The target is thymidylate kinase: MESLGKLIFFCGKMGAGKTTQSKLIAANQRAVRISEDEWLAAHYPNQIQSFEDYIKFSTLIKPFIKSHVQSLLTVGVDVVMDFPANTVRQRSWFSSLCSEVQCAHELYYLDVPDEVCLVQIGKRRVEQPERAHFDTEEVFHHVTQCFEEPTDDEGLNIVRV

The starting design is an 88-residue minibinder: MKTKDEILAELAKEIDKNLGDKDKIKKILDDFLEKYKDTDAAKNIKIIKKNLDFVSKNPEEAKDFFGDLDSPIAAFLASIPKMPKIFL

Modelled complex:
Amino acid sequence: MESLGKLIFFCGKMGAGKTTQSKLIAANQRAVRISEDEWLAAHYPNQIQSFEDYIKFSTLIKPFIKSHVQSLLTVGVDVVMDFPANTVRQRSWFSSLCSEVQCAHELYYLDVPDEVCLVQIGKRRVEQPERAHFDTEEVFHHVTQCFEEPTDDEGLNIVRV
Amino acid sequence: MKTKDEILAELAKEIDKNLGDKDKIKKILDDFLEKYKDTDAAKNIKIIKKNLDFVSKNPEEAKDFFGDLDSPIAAFLASIPKMPKIFL
């Protein structure tokens, strides 16, 4: 009897380090890493210019990504998904994906204090000047209002880091 | 002559004065688009209007989006000053 792969995904406030962590875990566990941003940028260069565009193209690509991920899990390959999972609604998509193939999962909750997130955002603002208008304390506080901390009610296997 | 950046900065100030009044923000955007329709700012103003209409009609999708501004795509789309305030 061959074991299924495990699905690993991430939540955490802006600047918590989700992309960095996803790359480290994928390398350490020899998992296939899949990034929504990388796939959208590769398939739809210069075509995502509004929220409506983002929703349109993410909706179009998401079934193919899901099918691909489930195929990897079924043949015993671990998958790390660098995808949005900061809301209950977003996390439920991952739950459904896993339950359909009966694979294990881990949600890494990067439970980083606000002060540390702000330091990391400030560093990114310097290192990536094109992000300077977005990587601000004001934006951090506003978008943190959209962050929904994962809870036991969701039935997820939470790994706090 | 006002540049694109100056026009958008003025727009941001007017929007900031009227946070919480979506009808007035819509009128401000309509007035700015009419005034600056033949400028490089017009494309940005149209996108802001389109985004405001989308968020009004799709609040759960908007909340999902704003929860992840680490993404370069998400950060680009939230490119106007104080845009999270408008939509949150």

The site spans several helices and loops of the target. One side presents the aromatic rings of Phe51 and Tyr54, beside Glu52 and Ile55. Asn86, Thr87, Arg89 and Gln90 form a polar stretch, Lys18 and Arg124 supply positive charge, and a further flank runs from His133 to Glu148. The starting binder meets this surface with its third, fourth and fifth helices and nearby loops. All structures and effects described here come from a structural model, so they are plausible predictions that remain unverified.

## Design 1: D70N

Predicted affinity for the D70N variant stays about the same. The binder's Asp70 sits in a loop, where it touches the target's Met14, hydrogen-bonds to the backbone of Gly15 and forms salt bridges with Lys18 and Arg124. Neutral asparagine holds no steady contact, and the binder shifts, with its Glu60 gaining a backbone hydrogen bond to the target's Arg89. That rearrangement may offset the lost charge pairs. The starting sequence remains the working design.

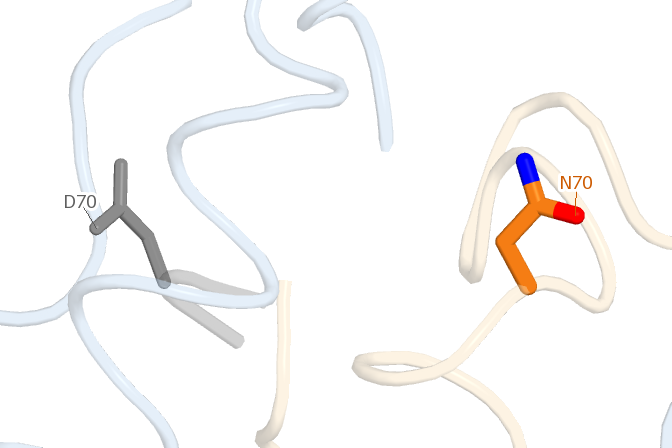
D70N, with the old binder laid onto the new pose, the old side chain gray and the new one orange; target residues, blue in these close-ups, are too distant to appear here. Each close-up shows one of several predicted models, with close polar atoms joined by dashes; only those that persist from model to model count as bonds in the text.

## Design 2: D68L/P84S

Under the D68L/P84S variant, interaction with the target is predicted to be disfavoured. In helix 4, the binder's Asp68 lies against the target's Pro84, whereas leucine contacts the target's Tyr54. The binder's own Pro84, in a loop, rests on the target's Val143, and serine only grazes that area. A bulky group at 68 or the loss of proline's rigid, nonpolar ring could be responsible. Neither replacement is kept.

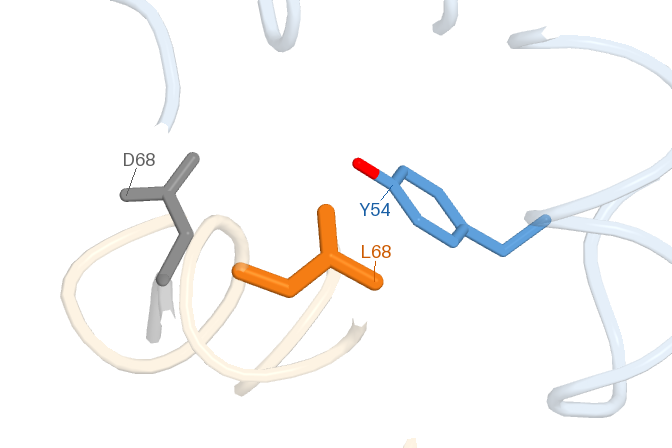
D68L near the target's Tyr54, with the old binder laid onto the new pose.

## Design 3: D64E/F66Y

Bearing D64E/F66Y, the binder is expected to bind the target less strongly. Both positions are in helix 4. Asp64 hydrogen-bonds to the target's Thr87, pairs with Arg89 and makes a backbone hydrogen bond with Gln90. The longer glutamate preserves the latter interactions but loses the bond to Thr87. Tyr66 lies against the target's Phe51, as Phe66 does. The missing hydrogen bond may matter, but this pair cannot separate the two effects, and both are dropped.

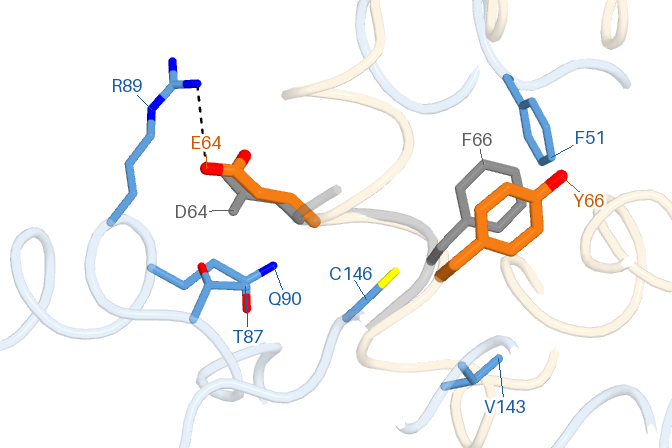
D64E/F66Y among the target's Phe51, Thr87, Arg89, Gln90, Val143 and Cys146.

## Design 4: F66Y

With F66Y alone in place, modelled binding is weaker than for the working design. This time the binder's ring loses its contact with the target's Phe51 and only brushes Cys146. Both designs containing Tyr66 fare worse, whether or not that contact survives, which suggests that a hydroxyl is poorly accommodated in this nonpolar setting. Phe66 stays.

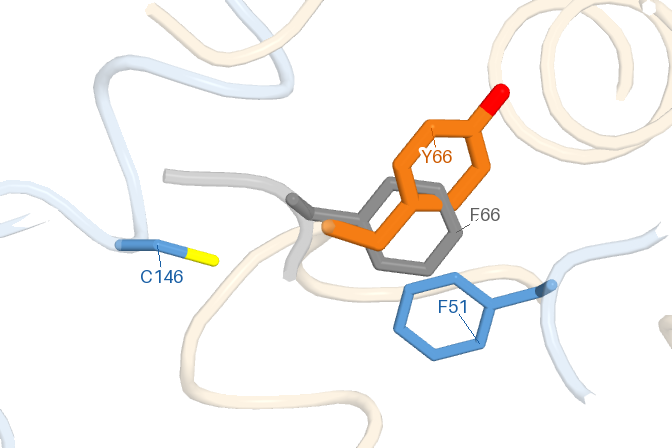
F66Y with the target's Phe51 and Cys146.

## Design 5: D64T

The D64T variant is predicted to be a much weaker binder than the working design. The model cannot place it on the target with confidence, so its contacts cannot be read. Threonine lacks the charge that pairs the binder's Asp64 with the target's Arg89, and its branched side chain is less suited to a helix. Either could undermine the hold on this polar stretch, and Asp64 is retained.

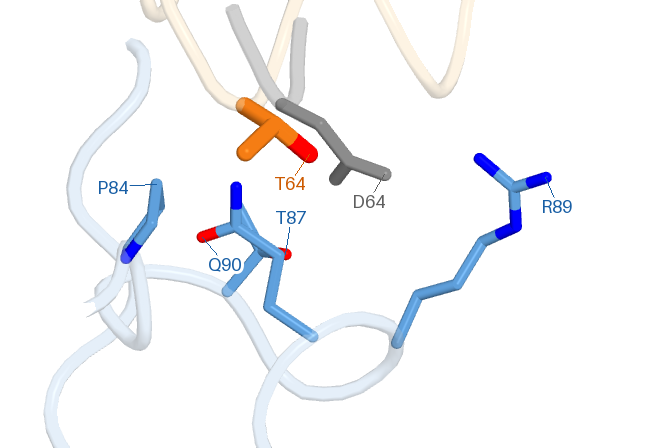
D64T laid onto the earlier design's pose, near the target's Pro84, Thr87, Arg89 and Gln90.

## Design 6: N51A

Predicted affinity for the N51A variant falls sharply. In helix 3, the binder's Asn51 lies against the target's Phe51 and hydrogen-bonds to its backbone. Alanine has no polar side chain to make that bond, and no reliable pose emerges. The likely lesson is that this small polar contact helps locate the helix on the target. The working design is unchanged.

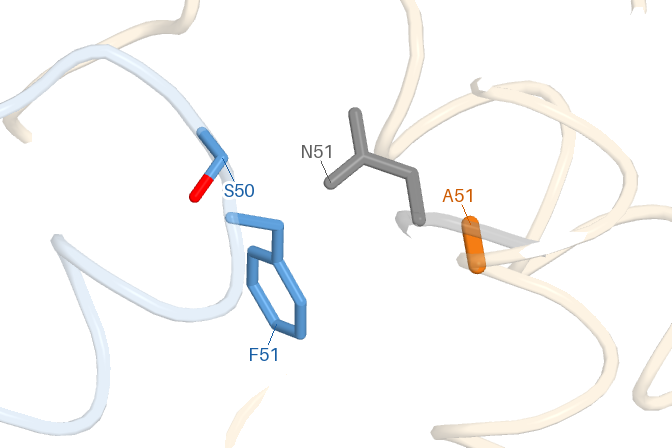
N51A beside the target's Ser50 and Phe51.

## Design 7: G67A

Under the G67A variant, interaction with the target is predicted to be favoured. Position 67, in helix 4, keeps its backbone hydrogen bond to the target's Asn86, and the added methyl group meets Cys146. Elsewhere, the binder's Pro84 gains contact with the target's Phe134, while its Glu61 leaves Ile55. Alanine probably fills a small gap and may also steady the helix, where glycine is usually unfavourable. G67A enters the working design.

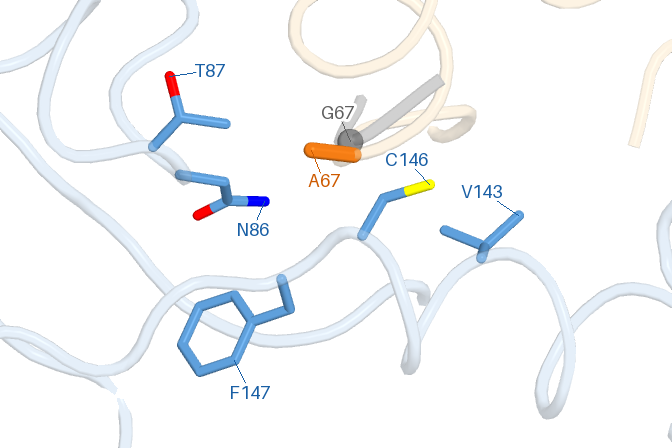
G67A among the target's Asn86, Thr87, Val143, Cys146 and Phe147.

## Design 8: K63N

Bearing K63N, the binder is expected to bind with essentially unchanged strength. Lys63, in helix 4, touches the target's Cys146 and forms a salt bridge with Glu148. Asparagine keeps only the Cys146 contact. The charge pair therefore seems to contribute little, as is common when water competes for both partners. The replacement is not carried forward.

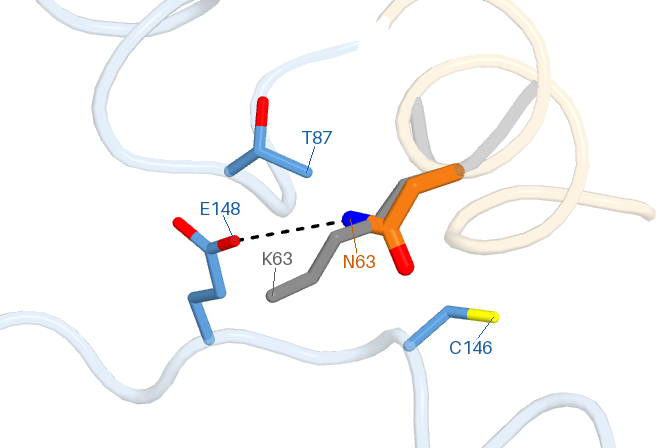
K63N near the target's Thr87, Cys146 and Glu148.

## Design 9: N51D/F76K

With N51D/F76K in place, modelled binding is about the same as for the working design. Asp51 reproduces the contacts of Asn51, lying against the target's Ser50 and Phe51 and bonding to the Phe51 backbone. Position 76, in helix 5, only skims the target's Ile48 as either phenylalanine or lysine. Other contacts are gained and lost around the interface. Aspartate's similar shape and hydrogen-bond acceptor plausibly preserve what alanine cannot. Neither replacement is adopted.

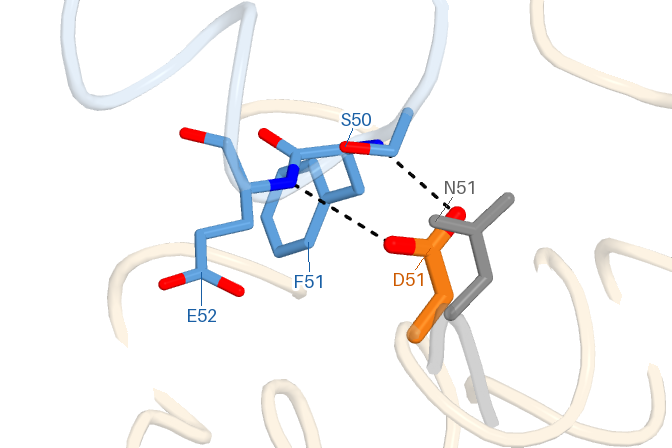
N51D beside the target's Ser50, Phe51 and Glu52.

## Design 10: E61K/D68G

The E61K/D68G variant is predicted to be a weaker binder than the working design. Both replacements remove an acid from helix 4. Glu61 pairs with the target's Arg89, whereas lysine lies against Ile55. Asp68, in the current pose, pairs with the target's Lys18 and touches Asn86, which glycine scarcely reaches. Charge reversal near Arg89 or a more flexible helix could explain the decline, but neither is isolated. Both are set aside.

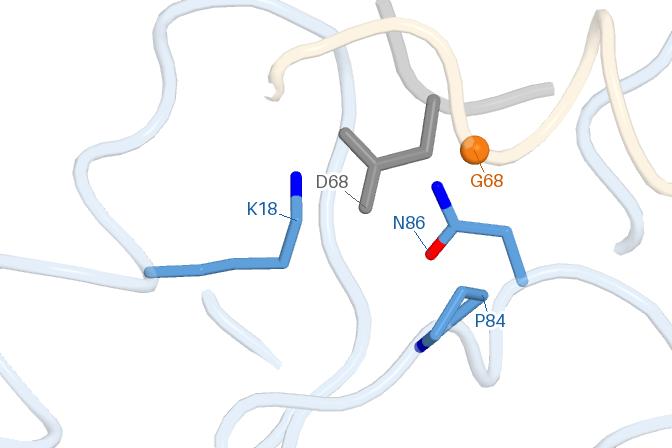
D68G near the target's Lys18, Pro84 and Asn86.

## Design 11: A74Q/A78F

Predicted affinity for the A74Q/A78F variant goes up. These helix 5 alanines offer little: Ala74 has no lasting target contact, and Ala78 just reaches the target's Phe51. Gln74 now rests on the target's Tyr54, while Phe78 contacts both Phe51 and Phe134. The binder's Ile73 and Leu77 also gain contact with Tyr54, although its Lys85 loses a salt bridge to Glu138. The larger side chains appear to fill space around the target's aromatic rings. Their separate contributions are unknown, and both join G67A in the working design.

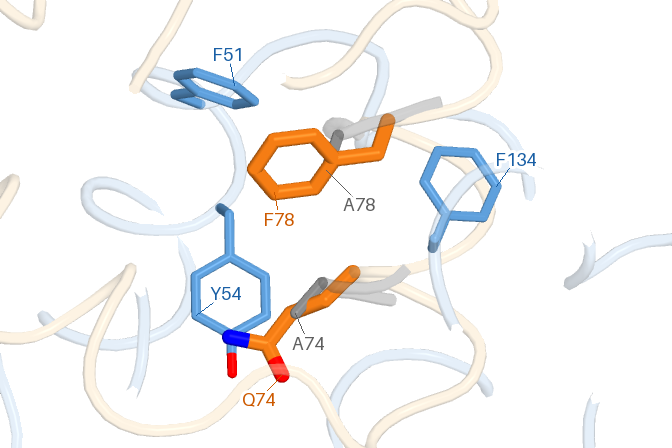
A74Q/A78F with the target's Phe51, Tyr54 and Phe134.

## Design 12: A42I

Under the A42I variant, interaction with the target is predicted to be disfavoured. Position 42, in the binder's helix 3, makes no steady target contact with either side chain, so the contacts do not explain this result. Isoleucine might disturb the binder's own packing. Ala42 stays.

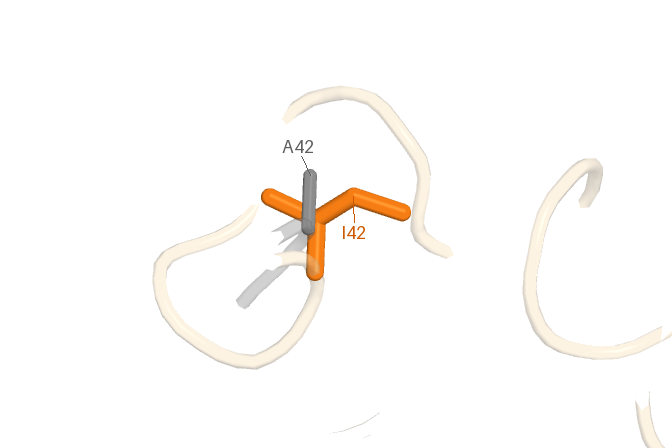
A42I, with no target residue near enough to be drawn.

## Design 13: F54I

Bearing F54I, the binder is expected to bind the target far less strongly. Its Phe54, in helix 3, spans the target's Phe51, Glu52 and Ile55. Isoleucine no longer reaches Ile55. The binder's Phe66 also loses the target's Phe51 and its Ile73 loses Tyr54, despite some gains on the His133 flank. A broad, flat ring seems to support this cluster in a way that a smaller, branched side chain cannot. Phe54 is retained.

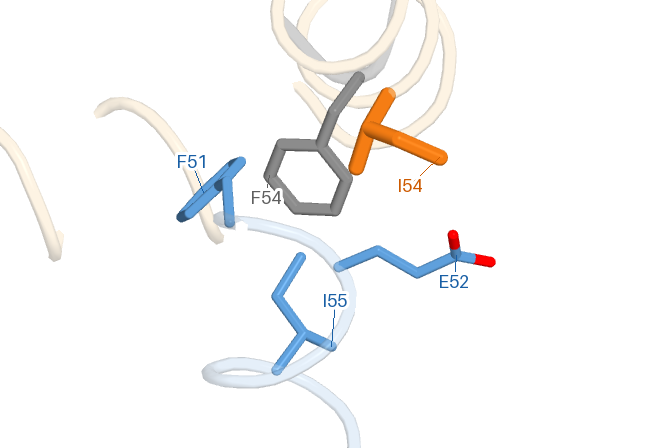
F54I against the target's Phe51, Glu52 and Ile55.

## Design 14: S79M/K82R

With S79M/K82R in place, modelled binding is weaker than for the working design. Ser79, in helix 5, touches the target's Phe134, but methionine finds no stable contact. Lys82, in the following loop, lies against the target's His133, which arginine only brushes. The binder's Pro84 also loses both of those target residues. One or both larger side chains may keep this segment from settling against the target, and neither is kept.

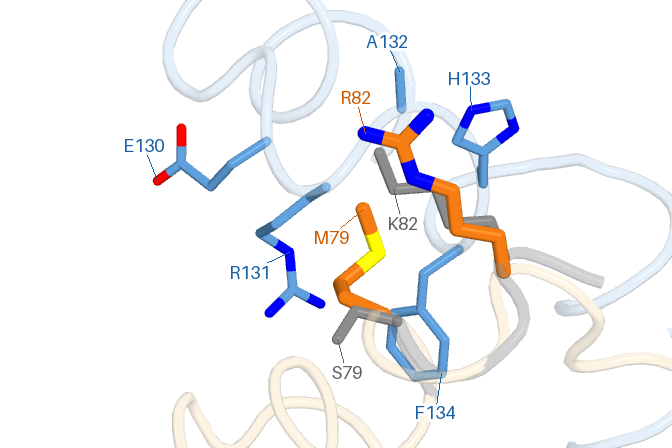
S79M/K82R alongside the target's Glu130 to Phe134.

## Design 15: N51S/K63P

The N51S/K63P variant is predicted to be a much weaker binder than the working design. Ser51 still bonds to the backbone of the target's Phe51 but loses asparagine's packing against Ser50 and Phe51. Pro63 gives up the Glu148 salt bridge and makes only glancing contact with the target's Thr87 and Cys146. Since K63N loses that bridge without apparent cost, likelier causes are proline distorting helix 4, serine's poorer fit, or both. The working design stands.

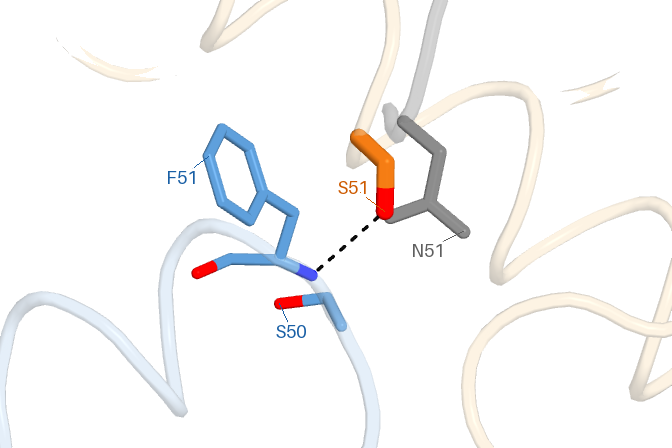
N51S beside the target's Ser50 and Phe51.

## Design 16: D64F

Predicted affinity for the D64F variant goes down. The ring lies against the target's Thr87, Arg89 and Gln90, and the backbone bond with Gln90 survives, but the Thr87 hydrogen bond and Arg89 salt bridge disappear. Added surface seems only a partial substitute for these polar interactions. Every design that replaces the binder's Asp64 fares worse, suggesting that its charge and short reach suit this spot. It stays.

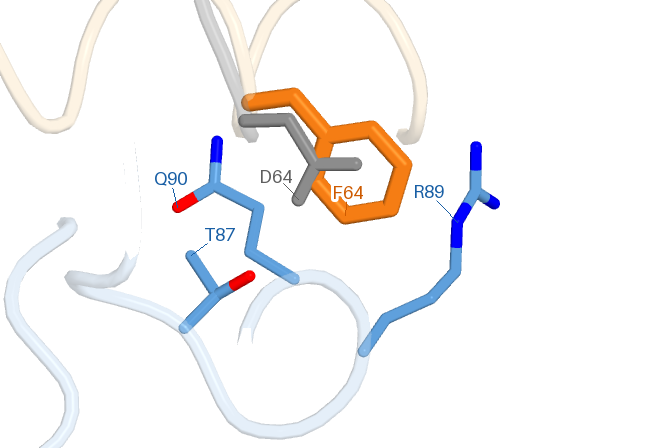
D64F against the target's Thr87, Arg89 and Gln90.

## Design 17: D68S

Under the D68S variant, interaction with the target is predicted to be strongly favoured. Serine gives up the salt bridge to the target's Lys18, and instead fits against the target's Pro84 and hydrogen-bonds to Gln90. The binder's Gln74 gains a hydrogen bond to Tyr54 and its Ile73 reaches Ala41, while a few other contacts lapse. A small, neutral hydroxyl may fit here without the cost of burying a charge. Leucine and glycine cannot make the same side-chain bond, though both were tested only alongside other replacements. D68S is carried forward.

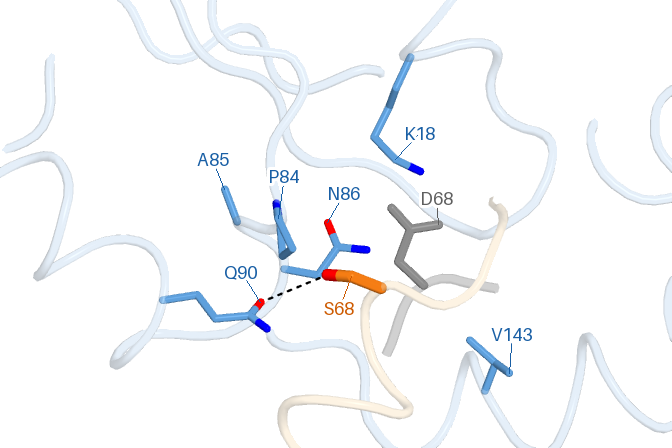
D68S among the target's Lys18, Pro84, Ala85, Asn86, Gln90 and Val143.

## What the predictions favor

The best design overall carries G67A/D68S/A74Q/A78F: MKTKDEILAELAKEIDKNLGDKDKIKKILDDFLEKYKDTDAAKNIKIIKKNLDFVSKNPEEAKDFFASLDSPIQAFLFSIPKMPKIFL

It is predicted to bind far more strongly than the starting design, and its modelled interface is confident.

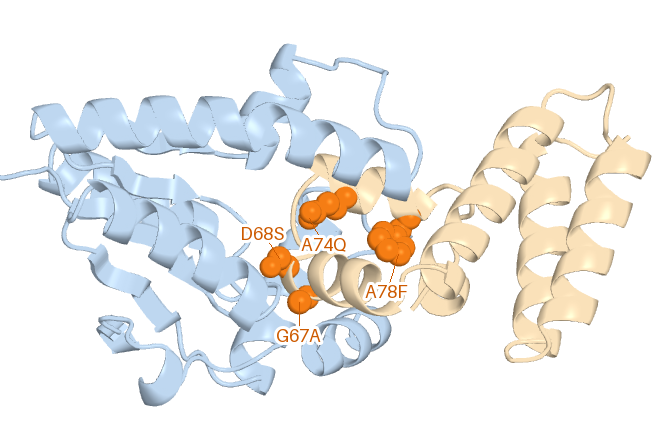
The whole final complex, with the target pale blue, the binder pale orange and side chains that differ from the start as orange spheres.

The predictions favor close nonpolar packing around the target's Phe51, Tyr54 and Ile55. The binder's Phe54 and Phe66 both do better than their tested alternatives, and Phe65, Ile73 and Leu77 complete the cluster. Gln74 and Phe78 together extend it across Tyr54 and toward Phe134. Binder position 51 suits asparagine, or apparently aspartate, which combine packing with a hydrogen bond to the target's Phe51 backbone.

Along the target's polar stretch, the predictions favor short, well-placed side chains: Asp64 for Thr87 and Arg89, Ala67 beside Asn86 and Cys146, and Ser68 for Gln90. Salt bridges are less dependable guides, since those at binder positions 63, 68 and 70 can each be lost without a predicted penalty.

The replacements to avoid, on these predictions, are isoleucine at 54 or 42, tyrosine at 66, alanine at 51, and threonine or phenylalanine at 64. Proline at 63, lysine at 61 and larger residues at 79 and 82 also warrant caution, although the evidence against them comes only from paired replacements.